Reading an Interface Through Its Replacements: A Nanobody Against a DUF861 Domain Protein

The target is a DUF861 domain-containing protein from an Alphaproteobacteria bacterium; DUF stands for "domain of unknown function". The binder is a nanobody, a single antibody domain that grips its target mainly through three loops, CDR1, CDR2 and CDR3. The structures described here are computed, and whether a replacement helps, harms or leaves binding unchanged is likewise a computer's judgement, not a laboratory measurement. Binder residues are numbered straight along the chain, not by an antibody scheme.

Target sequence: MKVIPFPTNPLADATWEEVEKERLVSGAPKRAWKSLYSSKSDEFHTGIYECTPGSWHVTYNEDEFCTLIEGRLKMTSEQGDTQEFQAPASFVIPSGYKGTWEALTKLRKFFVIYEKTKS

Starting nanobody sequence: QVQLVESGGGLVQAGGSLRLSCAASGATSRVFSYTWFRQAPGKEREFVAAVNWVNGSTTYLPSVKGRFTISRDNAKNTVYLQMSSLKPEDTAVYYCGGRALGLGLPPDRYDYWGQGTQVTVSS

Modelled complex:
């Protein structure tokens, strides 16, 4: 069994996706991501994510650990709490979070998602 | 968005073979798992086989294990189901499904489905 390195340019062949109009808040942001590792149980996922400037509504049903490696992000919860992150930064978006993701610049992050399977 | 298109279904005699294809297009980089399901008339939808696109692991319904093989072609973004030793009870509409990472999407955006392809096994 070997340690699995991430590629140096993992999104070179990725398809960039526009944010759906019903979720869009401002701008014309696009997103791309790739899972670079999944555990055999399909409970642990990690990879890379990029987006361009803009703002949209988000809903998280899994805990997500994020390491922002490029850019500035502003998140506003549905309760109105505003938090800003400037790379380099690490944070967790807990399951149940609803709010607004605002990319103030192009963003690049690593993500880790834990998705519990049925017990 | 991810679009899934199945092909390769048809009529075959018992003991015969078919290869189903599921071509994926669009924002496929978010999809980590592809699944074949089937539904026969008057029955509930049944899991058949799955492949994890990232780690390559496979899982099979016990009644098809040894007869069916799920595989992938990363260059073509296509998942296959090779079916052999087909039996009349394998007759169903076969659906390709895909599951994507959440990453801020609502739960109804996690799963994608094709329109299905008919497989009919005559005795």
């Amino acid at each position: 069994m070997k340690v699995i390195p991430f590629p140096t340019n993992p999104l070179a062949d990725a398809t960039w996706e526009e944010v759906e109009k019903e979720r869009l808040v401002s701008g014309a942001p696009k997103r791309a991501w790739k899972s670079l590792y999944s555990s055999k149980s399909d409970e642990f996922h990690t990879g890379i994510y990029e987006c361009t400037p803009g703002s949209w509504h988000v809903t998280y049903n899994e805990d997500e650990f994020c390491t922002l490696i490029e850019g500035r992000l502003k998140m506003t919860s549905e309760q109105g709490d505003t938090q800003e992150f400037q790379a380099p930064a690490s944070f967790v978006i807990p399951s149940g979070y609803k709010g607004t993701w605002e990319a103030l610049t192009k963003l690049r992050k690593f993500f880790v998602i834990y998705e519990k399977t049925k017990s | 968005q991810v679009q899934l298109v199945e092909s390769g279904g048809g009529l075959v005699q018992a003991g015969g073979s078919l290869r189903l294809s599921c071509a994926a297009s669009g924002a496929t980089s978010r999809v980590f798992s592809y699944t074949w399901f089937r539904q026969a008339p008057g029955k509930e939808r049944e899991f058949v086989a799955a492949v994890n696109w990232v780690n390559g692991s496979t899982t099979y319904l016990p009644s098809v294990k040894g007869r069916f093989t799920i595989s992938r072609d990363n260059a073509k973004n296509t998942v296959y189901l090779q079916m052999s030793s087909l039996k009349p009870e394998d007759t169903a509409v076969y659906y390709c499904g895909g599951r994507a990472l959440g990453l801020g999407l609502p739960p109804d955006r996690y799963d994608y489905w094709g329109q299905g392809t008919q497989v009919t096994v005559s005795s």

The site on the target is a sheet edged by loops and a short stretch of helix. Its strands offer greasy and aromatic surface, notably Trp33, Leu36, Phe111 and Ile113. Charge surrounds this: acidic Glu17, Glu20, Glu22, Asp42 and Glu115, and basic Arg23 and Arg31. In the starting model, CDR3 lies over the greasy strands, with Leu101 and Leu103 against them and Gly104 pairing backbone to backbone with target Thr59. CDR1 reaches Thr15, Glu17 and Trp33, while CDR2 covers the strand from Ser35 to Ser38. Each round below starts from the best design so far, called the parent.

The first round tests R99H in CDR3. Arg99 forms a salt bridge with target Glu115, and histidine is smaller and less reliably charged. The variant is about as likely to bind as the parent, by the model, so the parent stays. His99 still hydrogen-bonds to Glu115 and rests against it, and binder Leu101 gains contact with target Trp33. Keeping a polar partner for the acid is probably enough here.

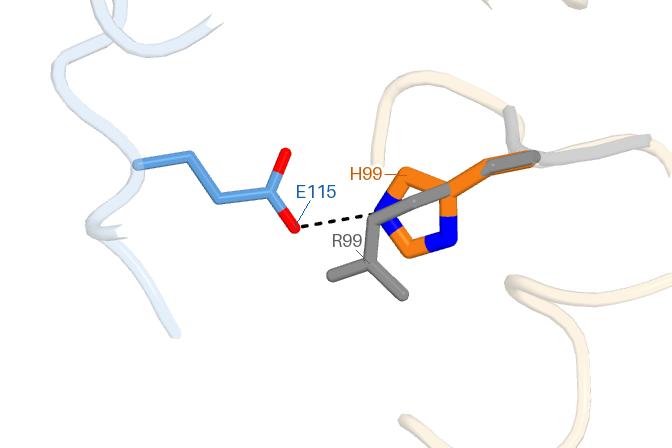
Close-up of R99H near target Glu115, with the old side chain in gray, the new one in orange and the target's residues in blue. Only one of the repeated predictions is pictured each time, with dashes for its possible hydrogen bonds; the text counts only contacts that most of the models share.

The next round pairs two CDR1 replacements, S29A/R30L. The Ser29 side chain hydrogen-bonds to the backbone of target Trp33. Arg30 forms a salt bridge with Glu17 and lies against Trp33, though it also sits near the like charge of Arg31. The double variant ranks lower, and the parent is kept. Ala29 has only slight contact with Trp33, while Leu30 still covers that ring but has no charge to offer Glu17. The loss of polar contacts may explain the drop, but the pair does not show which replacement matters more.

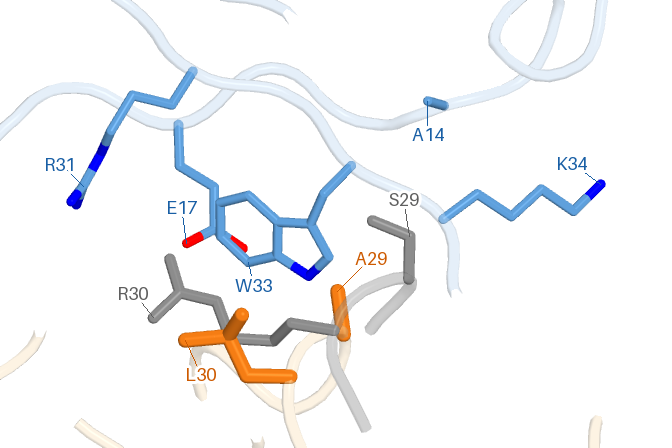
Close-up of S29A/R30L beside target residues Ala14, Glu17, Arg31, Trp33 and Lys34.

G104I changes the CDR3 glycine whose backbone pairs with that of target Thr59. Isoleucine adds a branched, greasy side chain where there was none. The variant ranks far lower, and the parent stands. The model finds no dependable placement for Ile104, so its contacts cannot be read. A likely reason is that the added bulk does not fit where the two backbones meet.

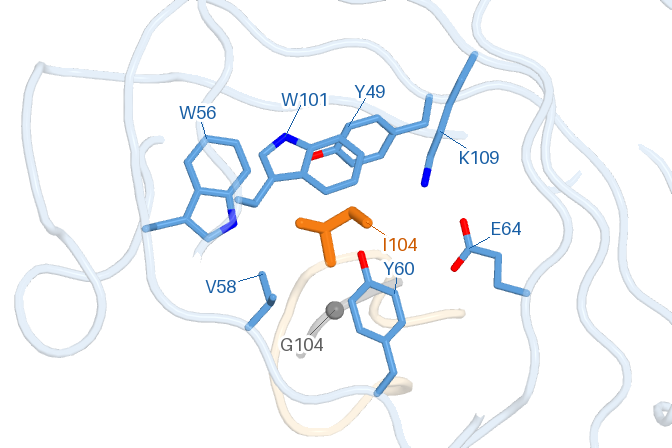
Close-up of G104I, with target residues including Tyr49, Val58, Tyr60, Glu64 and Lys109.

In CDR2, N52L/N55G alters two asparagines together. Asn52 hydrogen-bonds to target Asp42, and the Asn55 side chain does the same with the backbone of Ser38. Leucine is greasy, and glycine has no side chain at all. The double variant is less likely to bind, by the model, and is set aside. Neither new residue is placed with confidence. Both replacements remove a side chain able to hydrogen-bond, which plausibly contributes, but their effects cannot be separated.

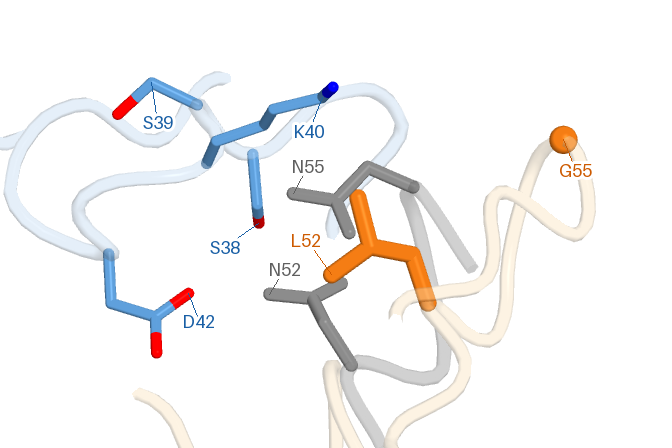
Close-up of N52L/N55G near target residues Ser38, Ser39, Lys40 and Asp42.

G26S/R109K touches both ends of the interface. Gly26, in CDR1, uses its backbone to hydrogen-bond to target Thr15; Arg109, late in CDR3, forms a salt bridge with Glu22. Lysine keeps the positive charge. The variant ranks level with the parent, which is retained. Neither Ser26 nor Lys109 holds a lasting contact with the target in the model. The simplest inference is that the lost contacts add little, although two opposing effects could also cancel.

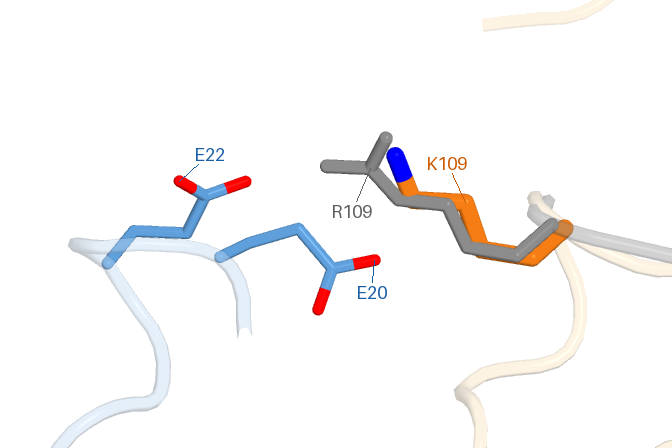
Close-up of R109K near target residues Glu20 and Glu22.

R30N/L105S returns to Arg30, with its Glu17 salt bridge and its contact with Trp33, and adds Leu105, a CDR3 residue that also lies against Trp33. Both new side chains are smaller and polar. Predicted binding is about the same, and the parent does not change. Asn30 still touches Trp33 without the salt bridge, while Ser105 leaves the ring and hydrogen-bonds to target Arg31. That new polar contact may offset some of what is lost.

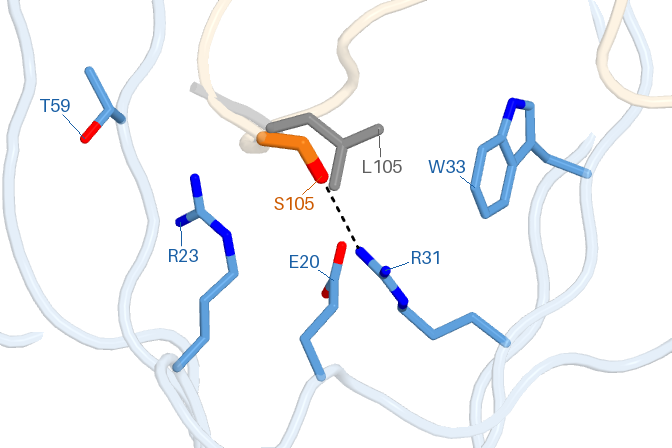
Close-up of L105S among target residues Glu20, Arg23, Arg31, Trp33 and Thr59.

S29N/R109E revisits two positions. Ser29 hydrogen-bonds to the backbone of Trp33, and Arg109 pairs with Glu22; here asparagine lengthens the first side chain and glutamate reverses the charge of the second. The variant ranks higher and becomes the new parent. Asn29 now hydrogen-bonds to the backbones of both Thr15 and Trp33 and rests on Ala14. Glu109 forms a salt bridge with target Arg23, despite lying near the like charge of Glu20. The longer amide side chain and the new charge pairing are both plausible contributors, but the gain belongs to the pair.

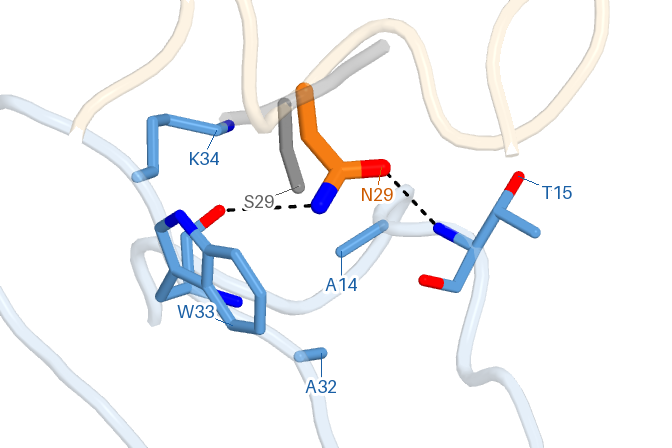
Close-up of S29N with target residues Ala14, Thr15, Ala32, Trp33 and Lys34.

On this new parent, R30E/G104F reverses the charge at Arg30, the partner of target Glu17, and puts a large aromatic ring at Gly104, whose backbone pairs with Thr59. The variant is far less likely to bind, by the model, and the parent remains. Neither Glu30 nor Phe104 has a trustworthy position. The ring's bulk is a likely cause, given the similar fall with isoleucine at 104, but acid facing acid at position 30 may add to it.

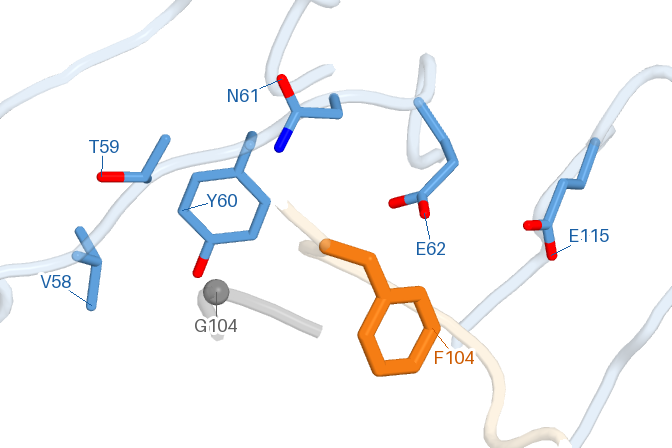
Close-up of G104F, laid onto the earlier design's pose, with target residues Val58, Thr59, Tyr60, Asn61, Glu62 and Glu115.

L103Y is a single replacement in the middle of CDR3. Leu103 lies against target Trp33, Phe111 and Ile113, and tyrosine is larger, aromatic and carries a hydroxyl. The variant ranks far lower, so the parent is kept. Yet Tyr103 touches the same three residues as the leucine did. The contacts do not explain the size of the fall.

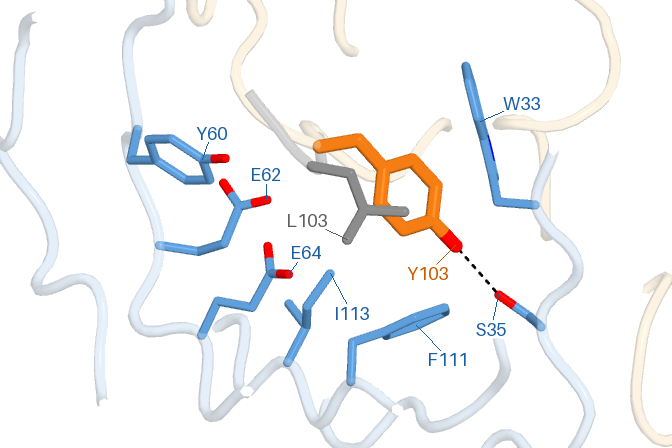
Close-up of L103Y among target residues Trp33, Ser35, Tyr60, Glu62, Glu64, Phe111 and Ile113.

R99Y tests Arg99 again, still in its salt bridge with target Glu115, this time with an uncharged aromatic residue. It ranks lower than the parent, which carries on. Tyr99 rests on target Lys118 instead, and no contact with Glu115 remains. Losing a partner for that acid is the likely reason, consistent with the even result for histidine, which kept one.

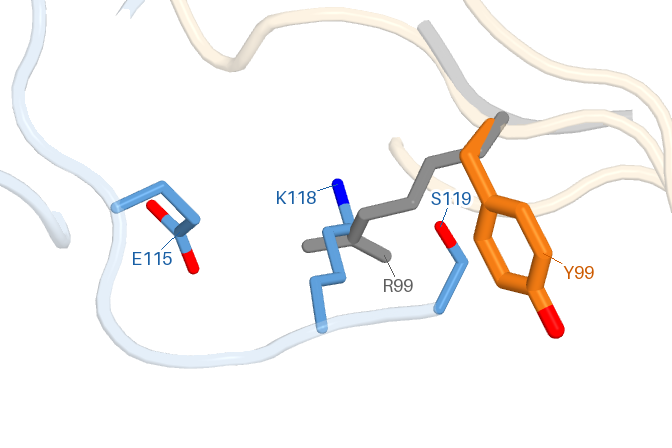
Close-up of R99Y near target residues Glu115, Lys118 and Ser119.

P107R works on the far side of CDR3, where Pro107 rests on target Asn61. Arginine brings length and positive charge. The variant is more likely to bind, by the model, and is carried forward. Arg107 keeps the contact with Asn61 and adds a salt bridge to Glu115, while binder Tyr110 now also lies against Glu62. The added charge pairing probably helps.

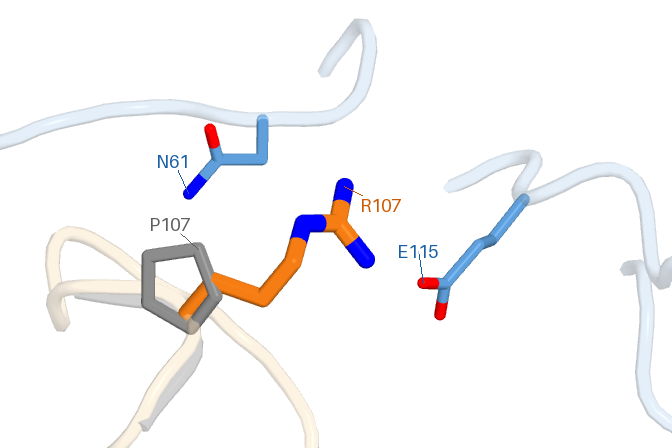
Close-up of P107R with target residues Asn61 and Glu115.

S33R/L105I joins a CDR1 replacement to one in CDR3. Ser33 makes only slight contact with target Asp42, and Leu105 lies against Trp33. Arginine is long and positive; isoleucine is a reshaped side chain of the same size and greasiness as leucine. The pair ranks higher and is the new parent. Arg33 forms a salt bridge with Asp42, Ile105 stays on Trp33, and Leu101 now touches that ring as well. The new charge pairing is a reasonable explanation, though the share due to Ile105 is unknown.

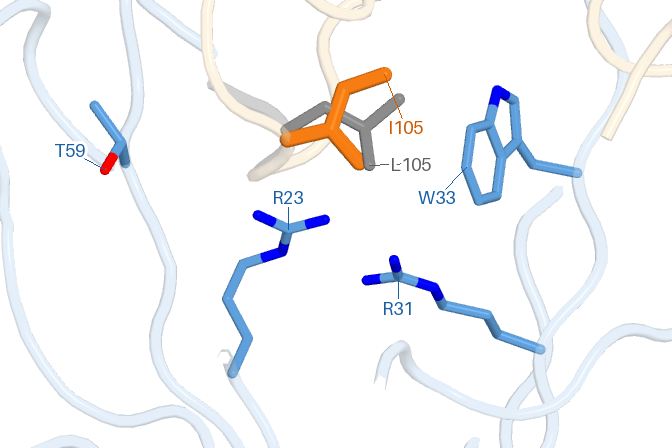
Close-up of L105I among target residues Arg23, Arg31, Trp33 and Thr59.

R30T/L103D shortens Arg30, which holds Glu17 and touches Trp33, and places an acid at Leu103, which lies against Trp33, Phe111 and Ile113. The variant ranks lower, and the parent stays. Thr30 keeps only Trp33. Asp103 gains a salt bridge with target Arg31 and a hydrogen bond to Tyr49, but no longer touches Phe111 or Ile113. Around it, Leu101 and Ile105 give up their packing on Trp33 and make backbone hydrogen bonds, to Trp33 and Thr59 respectively. The new polar contacts seem not to repay the lost greasy ones.

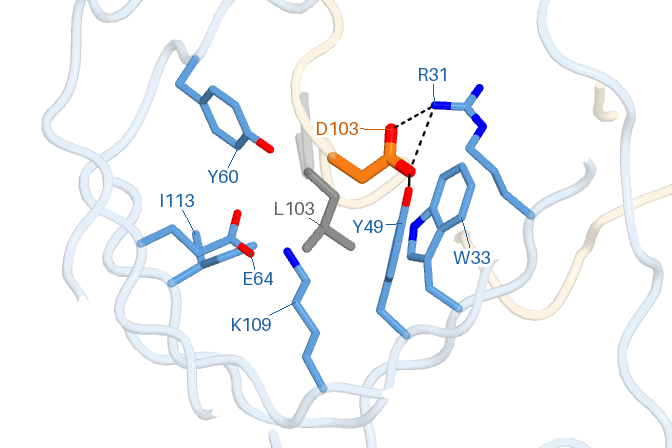
Close-up of L103D with target residues Arg31, Trp33, Tyr49, Tyr60, Glu64, Lys109 and Ile113.

R30T/A100T repeats the threonine at Arg30, again giving up the positive partner of Glu17, and adds a hydroxyl-bearing side chain at Ala100, a CDR3 residue without lasting target contact. The variant ranks about even with the parent, which is not replaced. Thr30 stays on Trp33, and Thr100 grazes it. Leu101 moves off Trp33 and Ser35, and Ile105 shifts from Trp33 to Arg23 and Arg31. The Arg30 salt bridge may therefore be worth little, unless the second replacement hides its loss.

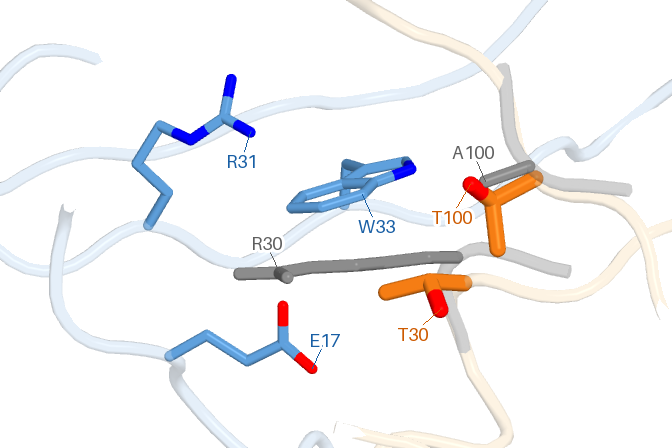
Close-up of R30T/A100T near target residues Glu17, Arg31 and Trp33.

F32I/L103D combines a CDR1 replacement with the acid at 103. Phe32 rests on target Asp42 and His45; isoleucine is greasy but smaller and not aromatic. Leu103 again starts on Trp33, Phe111 and Ile113. The variant is less likely to bind, by the model, and the parent is unchanged. Ile32 keeps His45 but loses Asp42. Asp103 again pairs with Arg31 and Tyr49 and leaves Phe111 and Ile113. The lost greasy contact at 103 is a likely factor, while the effect of F32I alone stays open.

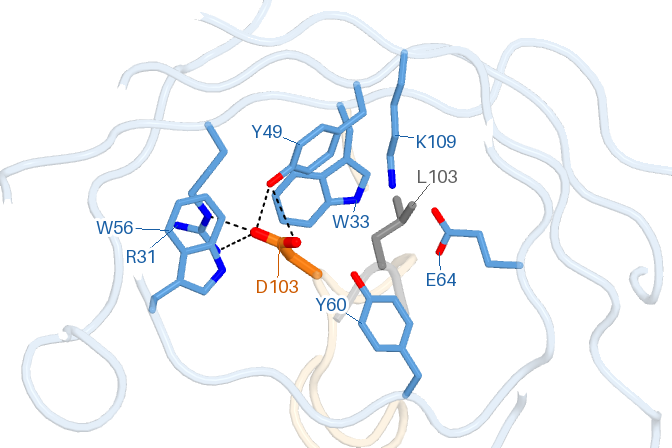
Close-up of L103D with target residues Arg31, Trp33, Tyr49, Trp56, Tyr60, Glu64 and Lys109.

The best design is therefore the parent produced by S33R/L105I, which also carries S29N, R109E and P107R. It ranks far higher than the starting nanobody, though its modelled interface earns only moderate confidence. In that final model Arg107 is seen on Asn61 alone, so its salt bridge with Glu115 is less certain than that of Arg99.

Final nanobody sequence: QVQLVESGGGLVQAGGSLRLSCAASGATNRVFRYTWFRQAPGKEREFVAAVNWVNGSTTYLPSVKGRFTISRDNAKNTVYLQMSSLKPEDTAVYYCGGRALGLGIPRDEYDYWGQGTQVTVSS

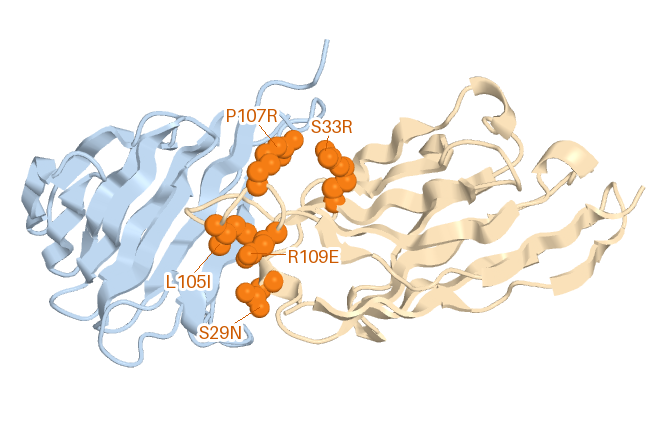
The whole final complex, with the target in pale blue, the binder in pale orange and the side chains that differ from the start as orange spheres.

What does this target want from a binder? The predictions favor a greasy CDR3 center over Trp33, Phe111 and Ile113. Leucine suits position 103; tyrosine there ranks far lower, and aspartate lower in both pairs that include it. Position 104 is best left as glycine, since both bulky replacements there fall far, one of them on its own. Position 105 is more tolerant: isoleucine appears in a favored pair, and serine in one that ranks even.

Around that center, the predictions favor side chains that answer the target's charges and exposed backbone. Position 99 needs a polar partner for Glu115, arginine or histidine rather than tyrosine. Arginine at 107 helps on its own, and arginine at 33, facing Asp42, comes with a gain shared with Ile105. Asparagine at 29 and glutamate at 109, near Arg23, also improve the ranking as a pair. In CDR2, keeping Asn52 and Asn55 is the cautious choice, as losing both together lowers the ranking. Arg30 looks replaceable by small polar residues, though only paired variants say so. Above all, avoid bulk at 104 and avoid trading the leucine at 103 for polar contacts.